# Designing a minibinder for a HigB family toxin

The target is a bacterial HigB family toxin from a type II toxin-antitoxin system.

Target sequence: MNIAGKNLLDEFKKKHADASKWIDNWVADVEGSTWKTPQDIKDKYRSVDFLSNNKVIFDVKGNRYRLEVVVAYNTGSVLVKRIGTHAEYDKWEN

Starting binder sequence: SILIRYIDRRYRRLKREYRRVTRRLRRAQRRKRRLKRAGAPESEIENQFIVVTELGAQAQDLQTQMTRLRNMRRRLARALA

Modelled complex:
């Protein structure tokens, strides 16, 4: 998959150094993957939420952070929309 | 029935939107390729990549809604038979 919006991840890692390894591994995993269906994501990420409008929410560092992306399976691309703390996630408009 | 006609009207509207979105997606993909070949600034290529991804996701969402309506129509038609 190709990832758009990586700058949000880079900025987040500066503020939350404890997420840096997880994010780097996630980026490498996504770029090395060919996701054709939501099941392909579920096979590697057991704690993931699928929302309307092709949004996918990943748990980062257990329950500390949330990563919201849009997955376009037909174009092989992922757009990073938001990343934040659990408290910030509870306030996000979905 | 009134419900079947309602579903059919919604489905036709979604199908028209799907055709429009997929045409825009193809154009956006061609523009992205042209920008890369021309050596355009990285920020311009990135913005076009965002456009392509958003349109791809919109097409997927429309497909999902159309499938749900088709399934609903089938269930309703069986119930009325």
């Amino acid at each position: 998959m190709n990832i758009a919006g990586k700058n949000l991840l880079d900025e987040f890692k500066k503020k939350h150094a404890d997420a840096s390894k997880w994010i780097d591994n996630w980026v490498a995993d996504v770029e090395g993957s060919t996701w054709k269906t939501p099941q392909d994501i579920k096979d590697k990420y057991r704690s993931v939420d699928f929302l309307s409008n092709n949004k996918v929410i990943f748990d980062v560092k257990g329950n500390r952070y949330r990563l919201e992306v849009v997955v376009a399976y037909n174009t092989g691309s992922v757009l990073v929309k938001r990343i934040g703390t659990h408290a910030e996630y509870d306030k996000w408009e979905n | 029935s009134i419900l079947i006609r309602y579903i059919d009207r919604r489905y036709r509207r979604l199908k028209r939107e799907y055709r429009r979105v997929t045409r825009r997606l193809r154009r956006a993909q061609r523009r992205k390729r042209r920008l890369k070949r021309a050596g355009a600034p990285e920020s311009e290529i990135e913005n076009q990549f965002i456009v392509v991804t958003e349109l791809g996701a919109q097409a997927q969402d429309l497909q999902t809604q159309m499938t749900r309506l088709r399934n609903m129509r089938r269930r309703l038609a069986r119930a009325l038979a």

All structures and outcomes described here are a model's predictions, plausible but unverified by measurement.

## Candidate 1: F49I, T53V and A57G

These changes lie on the binder's second helix. Phe49 rests on the target's Asn2, Ile3, Ala4 and Ser77. Thr53 hydrogen-bonds to target Ser77 and touches Leu79, while the backbone of Ala57 bonds to target Asn54.

Together, the changes likely disfavor complex formation strongly, and the model finds no reliable placement for the binder. Valine lacks threonine's hydroxyl, isoleucine is smaller than phenylalanine, and glycine tends to loosen a helix, so any of them could contribute.

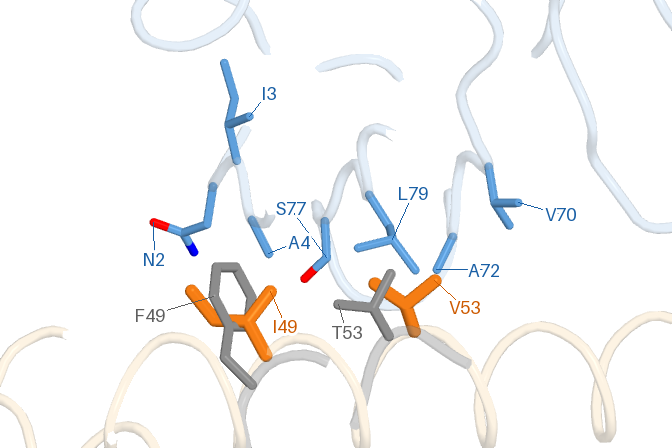
T53V and F49I are shown with old side chains in gray, new ones in orange, and target residues, including Asn2, Ala4, Ser77 and Leu79, in blue. Each close-up shows one of several predicted models, with close polar atoms joined by dashes; some don't hold up in repeat predictions, and the text doesn't count them.

## Candidate 2: Q60M

Gln60, farther along the second helix, lies against the target's Asn54 and Tyr73. It hydrogen-bonds to Asn54 and to the target backbone at Val71 and Tyr73.

On the matter of Q60M, predicted binding is essentially unaffected, so the starting design stays. Met60 gives up the hydrogen bonds and settles against target Ala72, Tyr73 and Asn74. The new packing may offset the lost polar contacts.

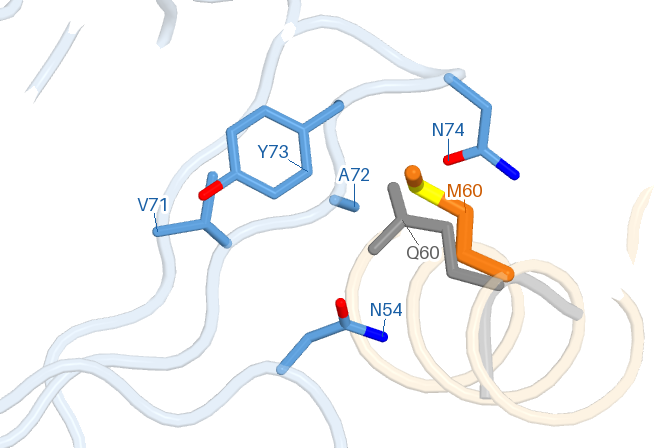
Q60M is shown beside target Asn54 and Val71 through Asn74.

## Candidate 3: E54I and A57Y

The binder's Glu54 leans on target Leu79 and forms a salt bridge with target Lys81. Ala57, one helical turn away, bonds through its backbone to target Asn54.

Incorporating E54I and A57Y is predicted to reduce affinity sharply, and no dependable binding arrangement emerges. Isoleucine cannot pair with lysine's charge, and tyrosine may be too large for alanine's place, but the two effects cannot be separated here.

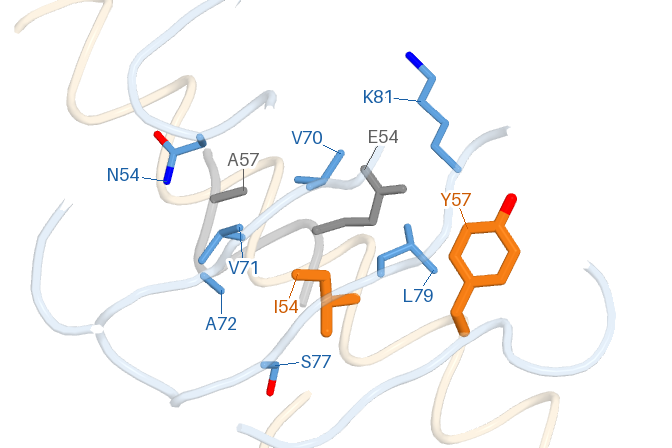
E54I and A57Y appear with target residues including Asn54, Leu79 and Lys81.

## Candidate 4: T53A, G56Q and A57L

The binder's Thr53 sits on target Ser77 and Leu79, hydrogen-bonding to the serine. The backbones of binder Gly56 and Ala57 bond to target Asn74 and Asn54, respectively.

Put simply, these changes are expected to make the binder stick far less tightly. Its position on the target becomes uncertain. Backbone hydrogen bonds require a close approach, which larger side chains could obstruct, and losing the threonine hydroxyl may add to the cost.

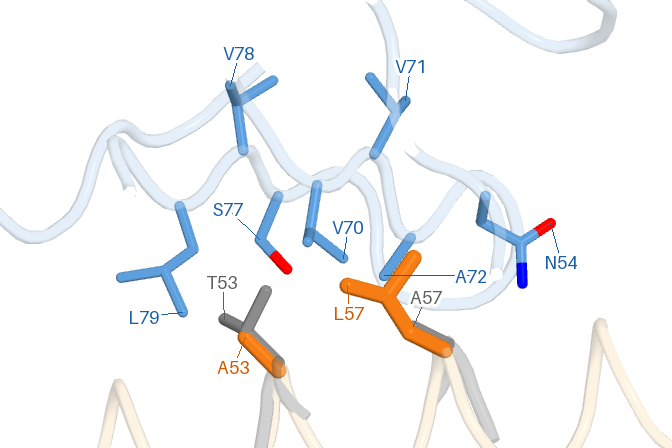
A57L and T53A are laid onto the earlier design's pose, near target Asn54, Ala72, Ser77 and Leu79.

## Candidate 5: Q60D

The binder's Gln60, which hydrogen-bonds to target Asn54 and the backbone of Val71 and Tyr73, becomes a shorter, negatively charged aspartate.

Predicted affinity following Q60D, with the starting design as reference, increases, making this the best design so far. Asp60 packs against target Ala72, Tyr73 and Asn74, and bonds to the backbone of the latter two and to the Asn74 side chain.

Nearby, binder Thr53 now reaches target Val78, binder Ala57 meets target Ala72, and binder Gln63 bonds to target Asn74. The backbone bonds from binder Gly56 and Ala57 disappear. A carboxylate is a good partner for backbone NH groups, which plausibly explains the gain.

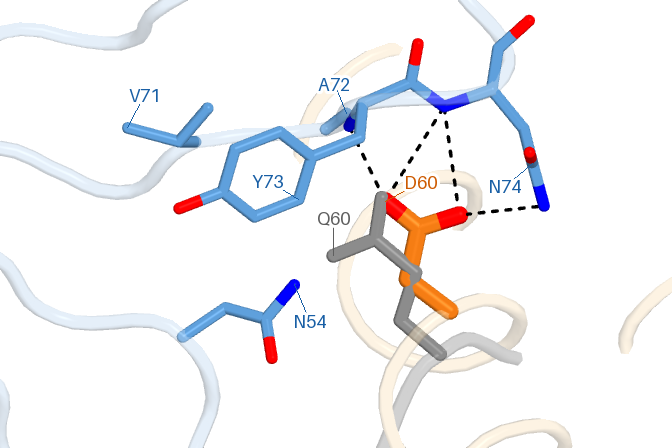
Q60D is shown with target Asn54, Val71, Ala72, Tyr73 and Asn74.

## Candidate 6: E46W and Q63N

On the second helix, Glu46 hydrogen-bonds to the backbone of Gly5 in a target loop, and Gln63 bonds to target Asn74.

If E46W and Q63N are introduced, the predicted verdict for binding is severe impairment. The model cannot settle on a complex. Tryptophan cannot accept a hydrogen bond as glutamate does, and the shorter asparagine may fall short of its partner.

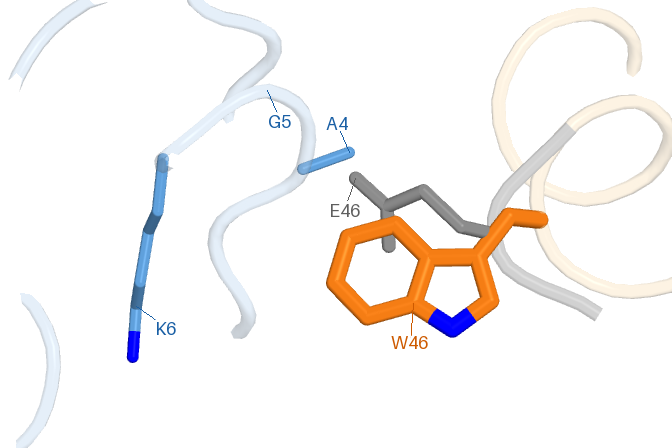
E46W is shown beside target Ala4, Gly5 and Lys6.

## Candidate 7: N71E

The binder's Asn71 lies late in the second helix and has no lasting contact with the target.

N71E likely leaves complex formation about as it is, and it is not carried forward. Glu71 finds no steady partner either, suggesting that the added charge is too remote to matter.

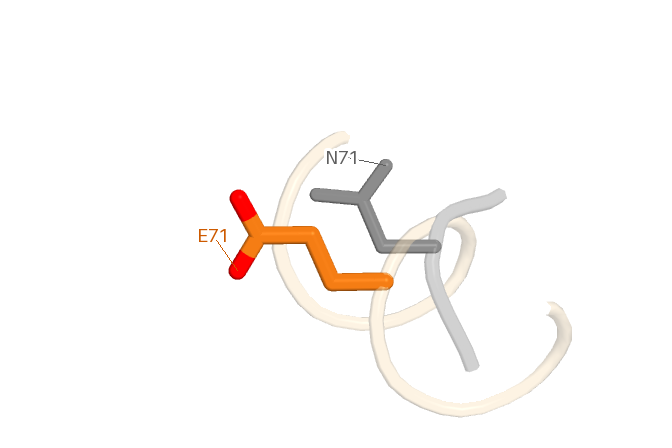
N71E is shown with no target residue close enough to draw.

## Candidate 8: F49L and D61S

The ring of binder Phe49 covers the target's strand residues Asn2, Ile3, Ala4 and Ser77. Binder Asp61 only grazes Asn53 and Asn54 in a target loop.

With F49L and D61S, modelled binding improves, and both join Q60D in the best design so far. Leu49 touches just Asn2 and Ala4 of the target, while Ser61 remains at the fringe.

Binder Val52 now rests on target Thr75. Binder Ala57 and Asp60 leave target Ala72 and engage Asn54, by packing and a hydrogen bond respectively, and binder Gln63 loses its bond to target Asn74. The smaller leucine may let the helix seat better, although removing the charge at position 61 could also help.

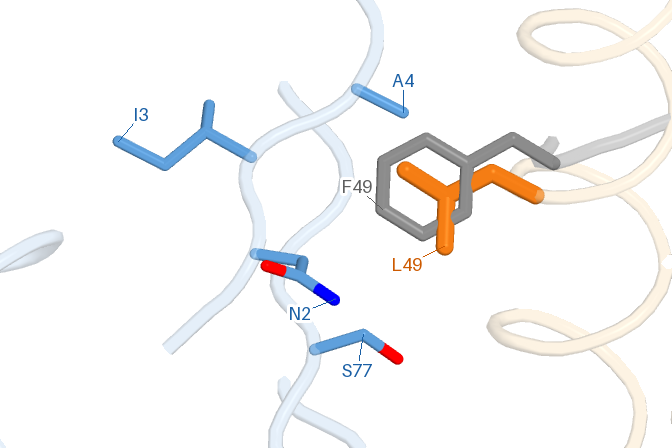
F49L appears with target Asn2, Ile3, Ala4 and Ser77.

## Candidate 9: E46I and E54N

Binder Glu46 touches target Ala4 and bonds to the Gly5 backbone. Binder Glu54 lies on target Leu79 and pairs with Lys81.

Incorporating E46I and E54N is expected to reduce affinity greatly, and the model offers no trustworthy pose. Each change removes a carboxylate that has a specific partner, so the helix may lose anchors that hold it in register.

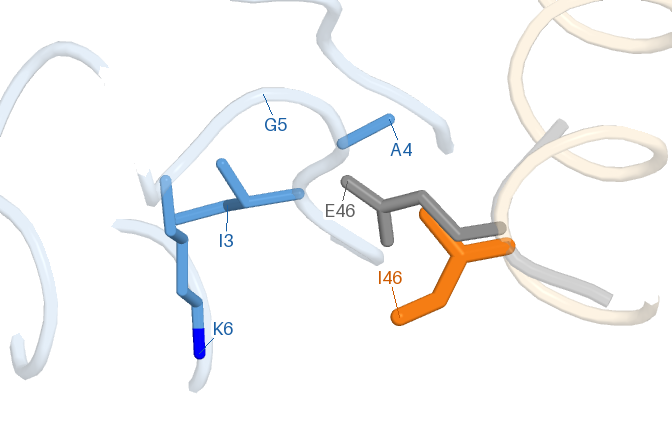
E46I is shown near target Ile3, Ala4, Gly5 and Lys6.

## Candidate 10: N71E

N71E returns, now in a binder carrying Leu49, Asp60 and Ser61. Asn71 still has no regular partner on the target.

Put simply, the binder is predicted to stick much as before, and asparagine stays. Glu71 again makes no sustained contact, as expected for a position outside the interface.

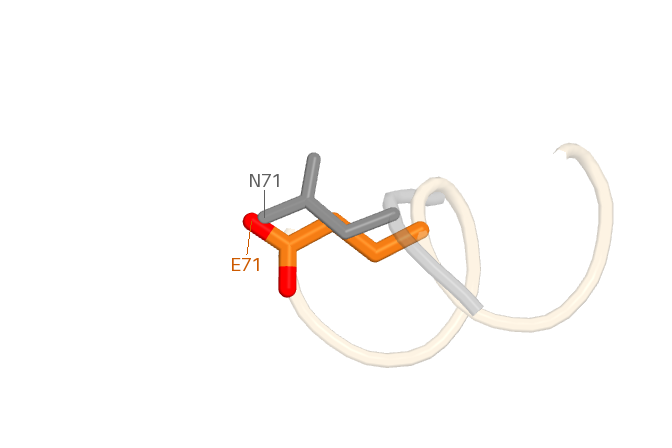
N71E appears without target residues, as none is near enough to draw.

## Candidate 11: E54Y

Here binder Glu54, with its packing against target Leu79 and its salt bridge to Lys81, is changed alone.

Computed affinity following E54Y, with the best design so far as reference, decreases. Tyr54 lies against both target residues and hydrogen-bonds to Lys81, but it is uncharged. This suggests that the charge pairing is worth more than the added packing, which also fits the poor results of the candidates containing E54I and E54N.

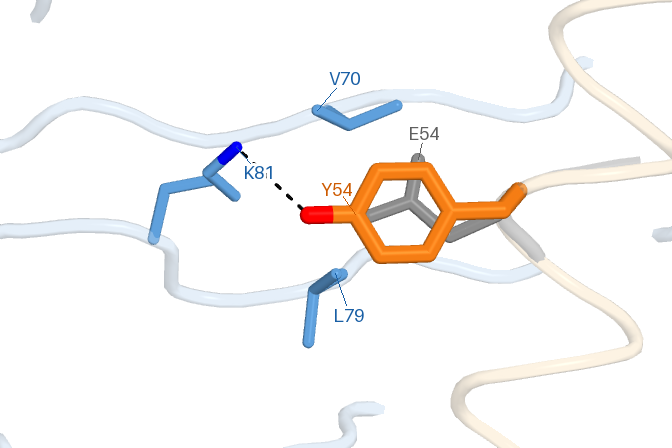
E54Y is shown with target Val70, Leu79 and Lys81.

## Candidate 12: L25E and D60T

Leu25, on the binder's first helix, rests on target Thr75. Binder Asp60 lies against target Tyr73 and Asn74, bonding to Asn54, Asn74 and the Tyr73 backbone.

If L25E and D60T are introduced, the computed verdict for binding is major impairment. Glu25 hydrogen-bonds to target Thr75, but Thr60 merely touches target Asn54, where binder Ala57 trades packing for a backbone bond. The lost network around position 60 is a likely cause, though the new charge at position 25 may also be costly.

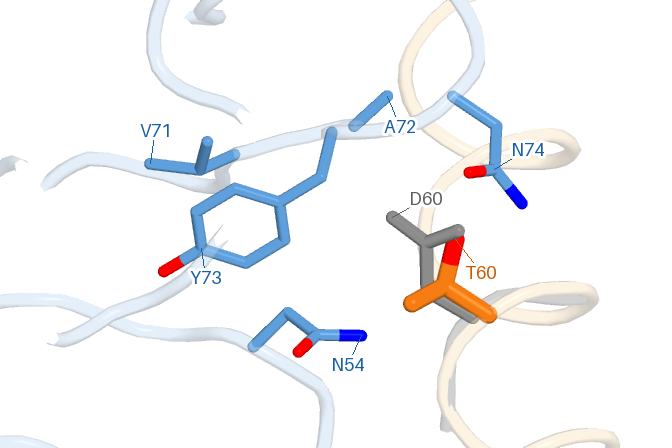
D60T appears beside target Asn54 and Val71 through Asn74.

## Candidate 13: R5P and R68M

Arg5 sits in the binder's first helix and Arg68 in its second. Neither consistently meets the target.

R5P and R68M likely leave complex formation largely unaffected, and neither is kept. The new residues also stay out of steady contact. Proline usually disrupts helices, but it may be tolerated this close to the start of the chain.

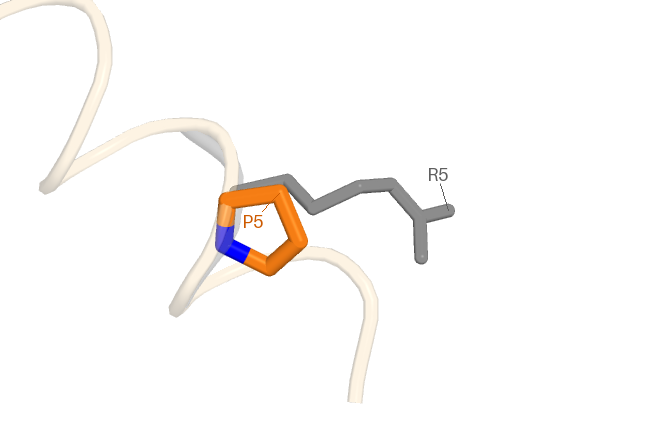
R5P is shown with no target residue within drawing distance.

## Candidate 14: E46Y and L49F

Binder Glu46 bonds to the target's Gly5 backbone and touches Ala4, while binder Leu49 contacts target Asn2 and Ala4.

On the matter of E46Y with L49F, predicted binding suffers badly, leaving no well-defined complex. Earlier designs dock with Phe49, so suspicion falls on replacing the carboxylate with a bulky ring, or on crowding between two aromatic residues a turn apart.

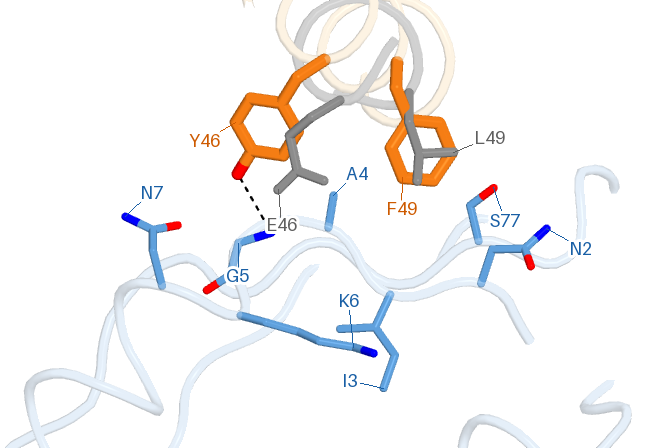
L49F and E46Y are shown with target Asn2 through Asn7 and Ser77.

## Candidate 15: Q29F and I50W

Gln29, on the binder's first helix, just brushes target Thr75. Ile50, on the second, makes a hydrophobic contact with target Leu79.

Incorporating Q29F and I50W is predicted to reduce affinity steeply, and the binder cannot be placed with confidence. There may be too little room for one or both large rings, but no contacts are available to confirm this.

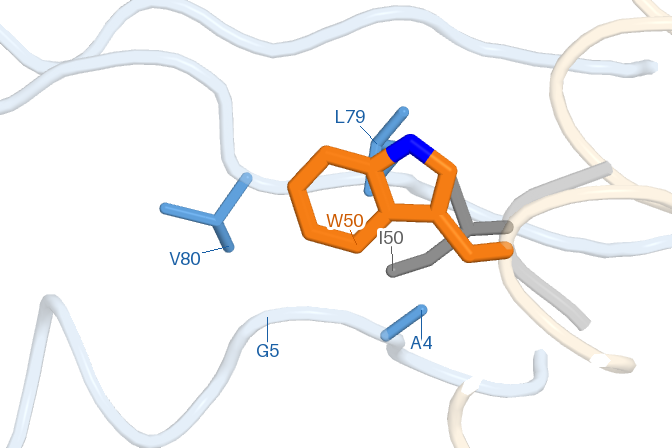
I50W appears with target Ala4, Gly5, Leu79 and Val80.

## Candidate 16: E46K and L49S

Binder Glu46 and Leu49 together hold the beginning of the target chain, the former at Ala4 and Gly5 and the latter at Asn2 and Ala4.

Put simply, these changes make the modelled binder stick less tightly. Lys46 has no stable partner, and Ser49 hardly reaches target Ala4. Binder Leu25 and Val52 also let go of target Thr75, although Asp60 and Gln63 regain contacts with target Ala72 and Asn74, respectively. Losing both the backbone bond and the nonpolar packing probably loosens this end of the interface.

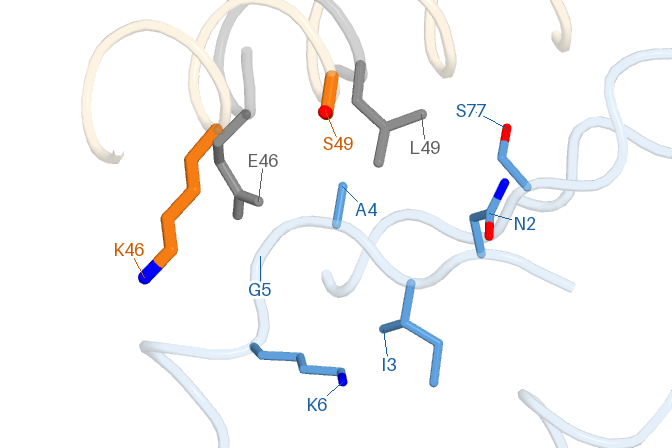
L49S and E46K are shown near target Asn2 through Lys6 and Ser77.

## Candidate 17: V52S and T53L

Binder Val52 leans on target Thr75. Binder Thr53 fits against the target strand at Ser77, Val78 and Leu79, hydrogen-bonding to Ser77.

Expected affinity following V52S and T53L, relative to the best design so far, decreases greatly. No convincing pose remains. Serine offers less nonpolar surface than valine, and leucine adds bulk without a hydroxyl. The candidates with Val53 and Ala53 also lack that hydroxyl and fare poorly, suggesting that it matters, though each carries other changes.

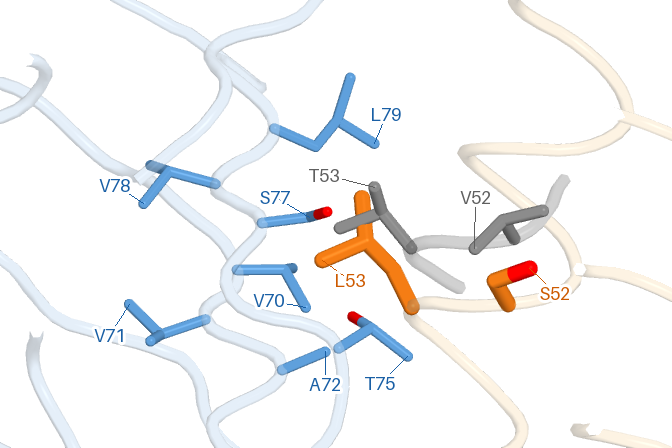
T53L and V52S appear with target residues including Thr75, Ser77, Val78 and Leu79.

## Candidate 18: E46D, I50R and D60E

Binder Glu46 contacts target Ala4 and Gly5, and binder Ile50 touches target Leu79. Binder Asp60 bonds to target Asn54, Asn74 and the Tyr73 backbone.

If these changes are introduced, the predicted verdict for binding is improvement, and all three enter the best design so far. Asp46 preserves glutamate's contacts. Arg50 still lies on target Leu79 and adds a hydrogen bond to Asn7. Glu60 keeps the bonds to target Asn54 and Tyr73, bonds to the backbone of Asn74 in place of its side chain, and extends its packing to Ala72.

Arginine's hydrocarbon stem and polar tip may suit the mixed surface, and glutamate's reach may help at position 60. No one change can be given the credit.

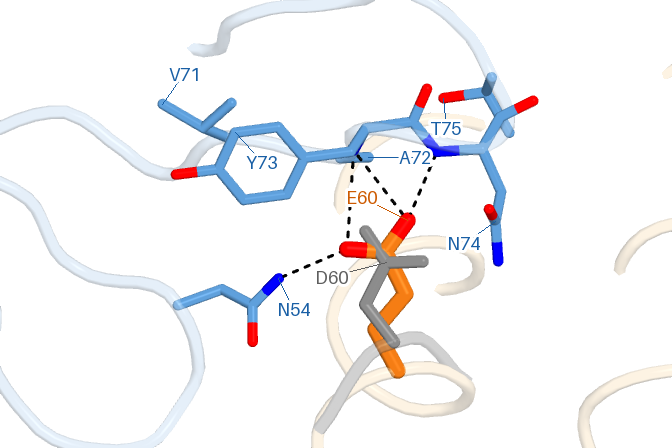
D60E is shown with target Asn54 and Val71 through Thr75.

## Candidate 19: D46E, L49F and E60D

These changes restore earlier binder residues. Beforehand, Asp46 contacts target Ala4 and Gly5, Leu49 touches target Asn2 and Ala4, and Glu60 spans target Asn54 and Ala72 through Asn74.

The combination likely disfavors complex formation strongly and is not kept. Glu46 retains only the bond to target Gly5, Phe49 adds contact with target Ile3 and Ser77, and Asp60 bonds to target Tyr73 and Asn74 but not Asn54. Binder Val52 leaves target Thr75, binder Ala57 moves from target Asn54 to Ala72, and binder Gln63 bonds to target Asn74.

These shifts reverse those in candidate 8 even though Ser61 remains. Phenylalanine may therefore seat the helix less favorably despite touching more of the target, although its effect is not isolated.

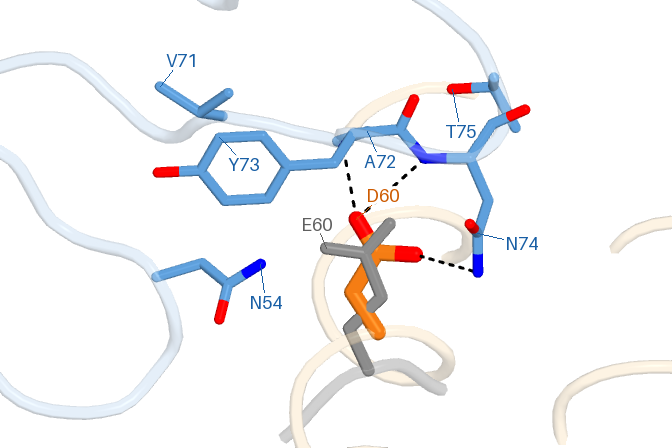
E60D appears beside target Asn54 and Val71 through Thr75.

## The resulting design: E46D, F49L, I50R, Q60E and D61S

Candidate 18 is the best overall. It is predicted to bind far better than the starting design, and its interface is modelled with confidence.

Final binder sequence: SILIRYIDRRYRRLKREYRRVTRRLRRAQRRKRRLKRAGAPESEIDNQLRVVTELGAQAESLQTQMTRLRNMRRRLARALA

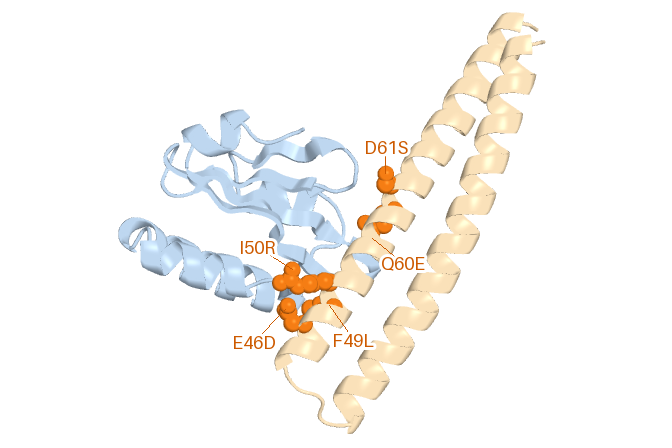
The whole final complex is shown with the target in pale blue, the binder in pale orange, and side chains that differ from the start as orange spheres.

## What this target wants from a binder

The predictions favor an interface carried by the binder's second helix, with acidic side chains at positions 46, 54 and 60. Asp46 engages the target's Gly5 backbone, Glu54 pairs with target Lys81, and Glu60 bonds to target Asn54 and the backbone of Tyr73 and Asn74. Single changes support an acid at positions 54 and 60, whereas the case for position 46 rests on combinations.

Between these anchors, the predictions favor a small hydroxyl-bearing residue at position 53 for target Ser77, a medium nonpolar one at 49 for target Asn2 and Ala4, and a long one with a polar tip at 50 for target Leu79 and Asn7. The binder's nonpolar Leu25 and Val52 cover target Thr75, its small Ala57 fits against target Asn54, and its Ser61 bonds to target Asn53 in the final model.

The predictions argue against removing the acidic anchors, replacing Thr53, enlarging Ala57, or placing aromatic rings at binder positions 46, 49, 50 and 54, though most of these warnings come from grouped changes. The changes tried away from the interface, at binder positions 5, 68 and 71, offer no predicted gain.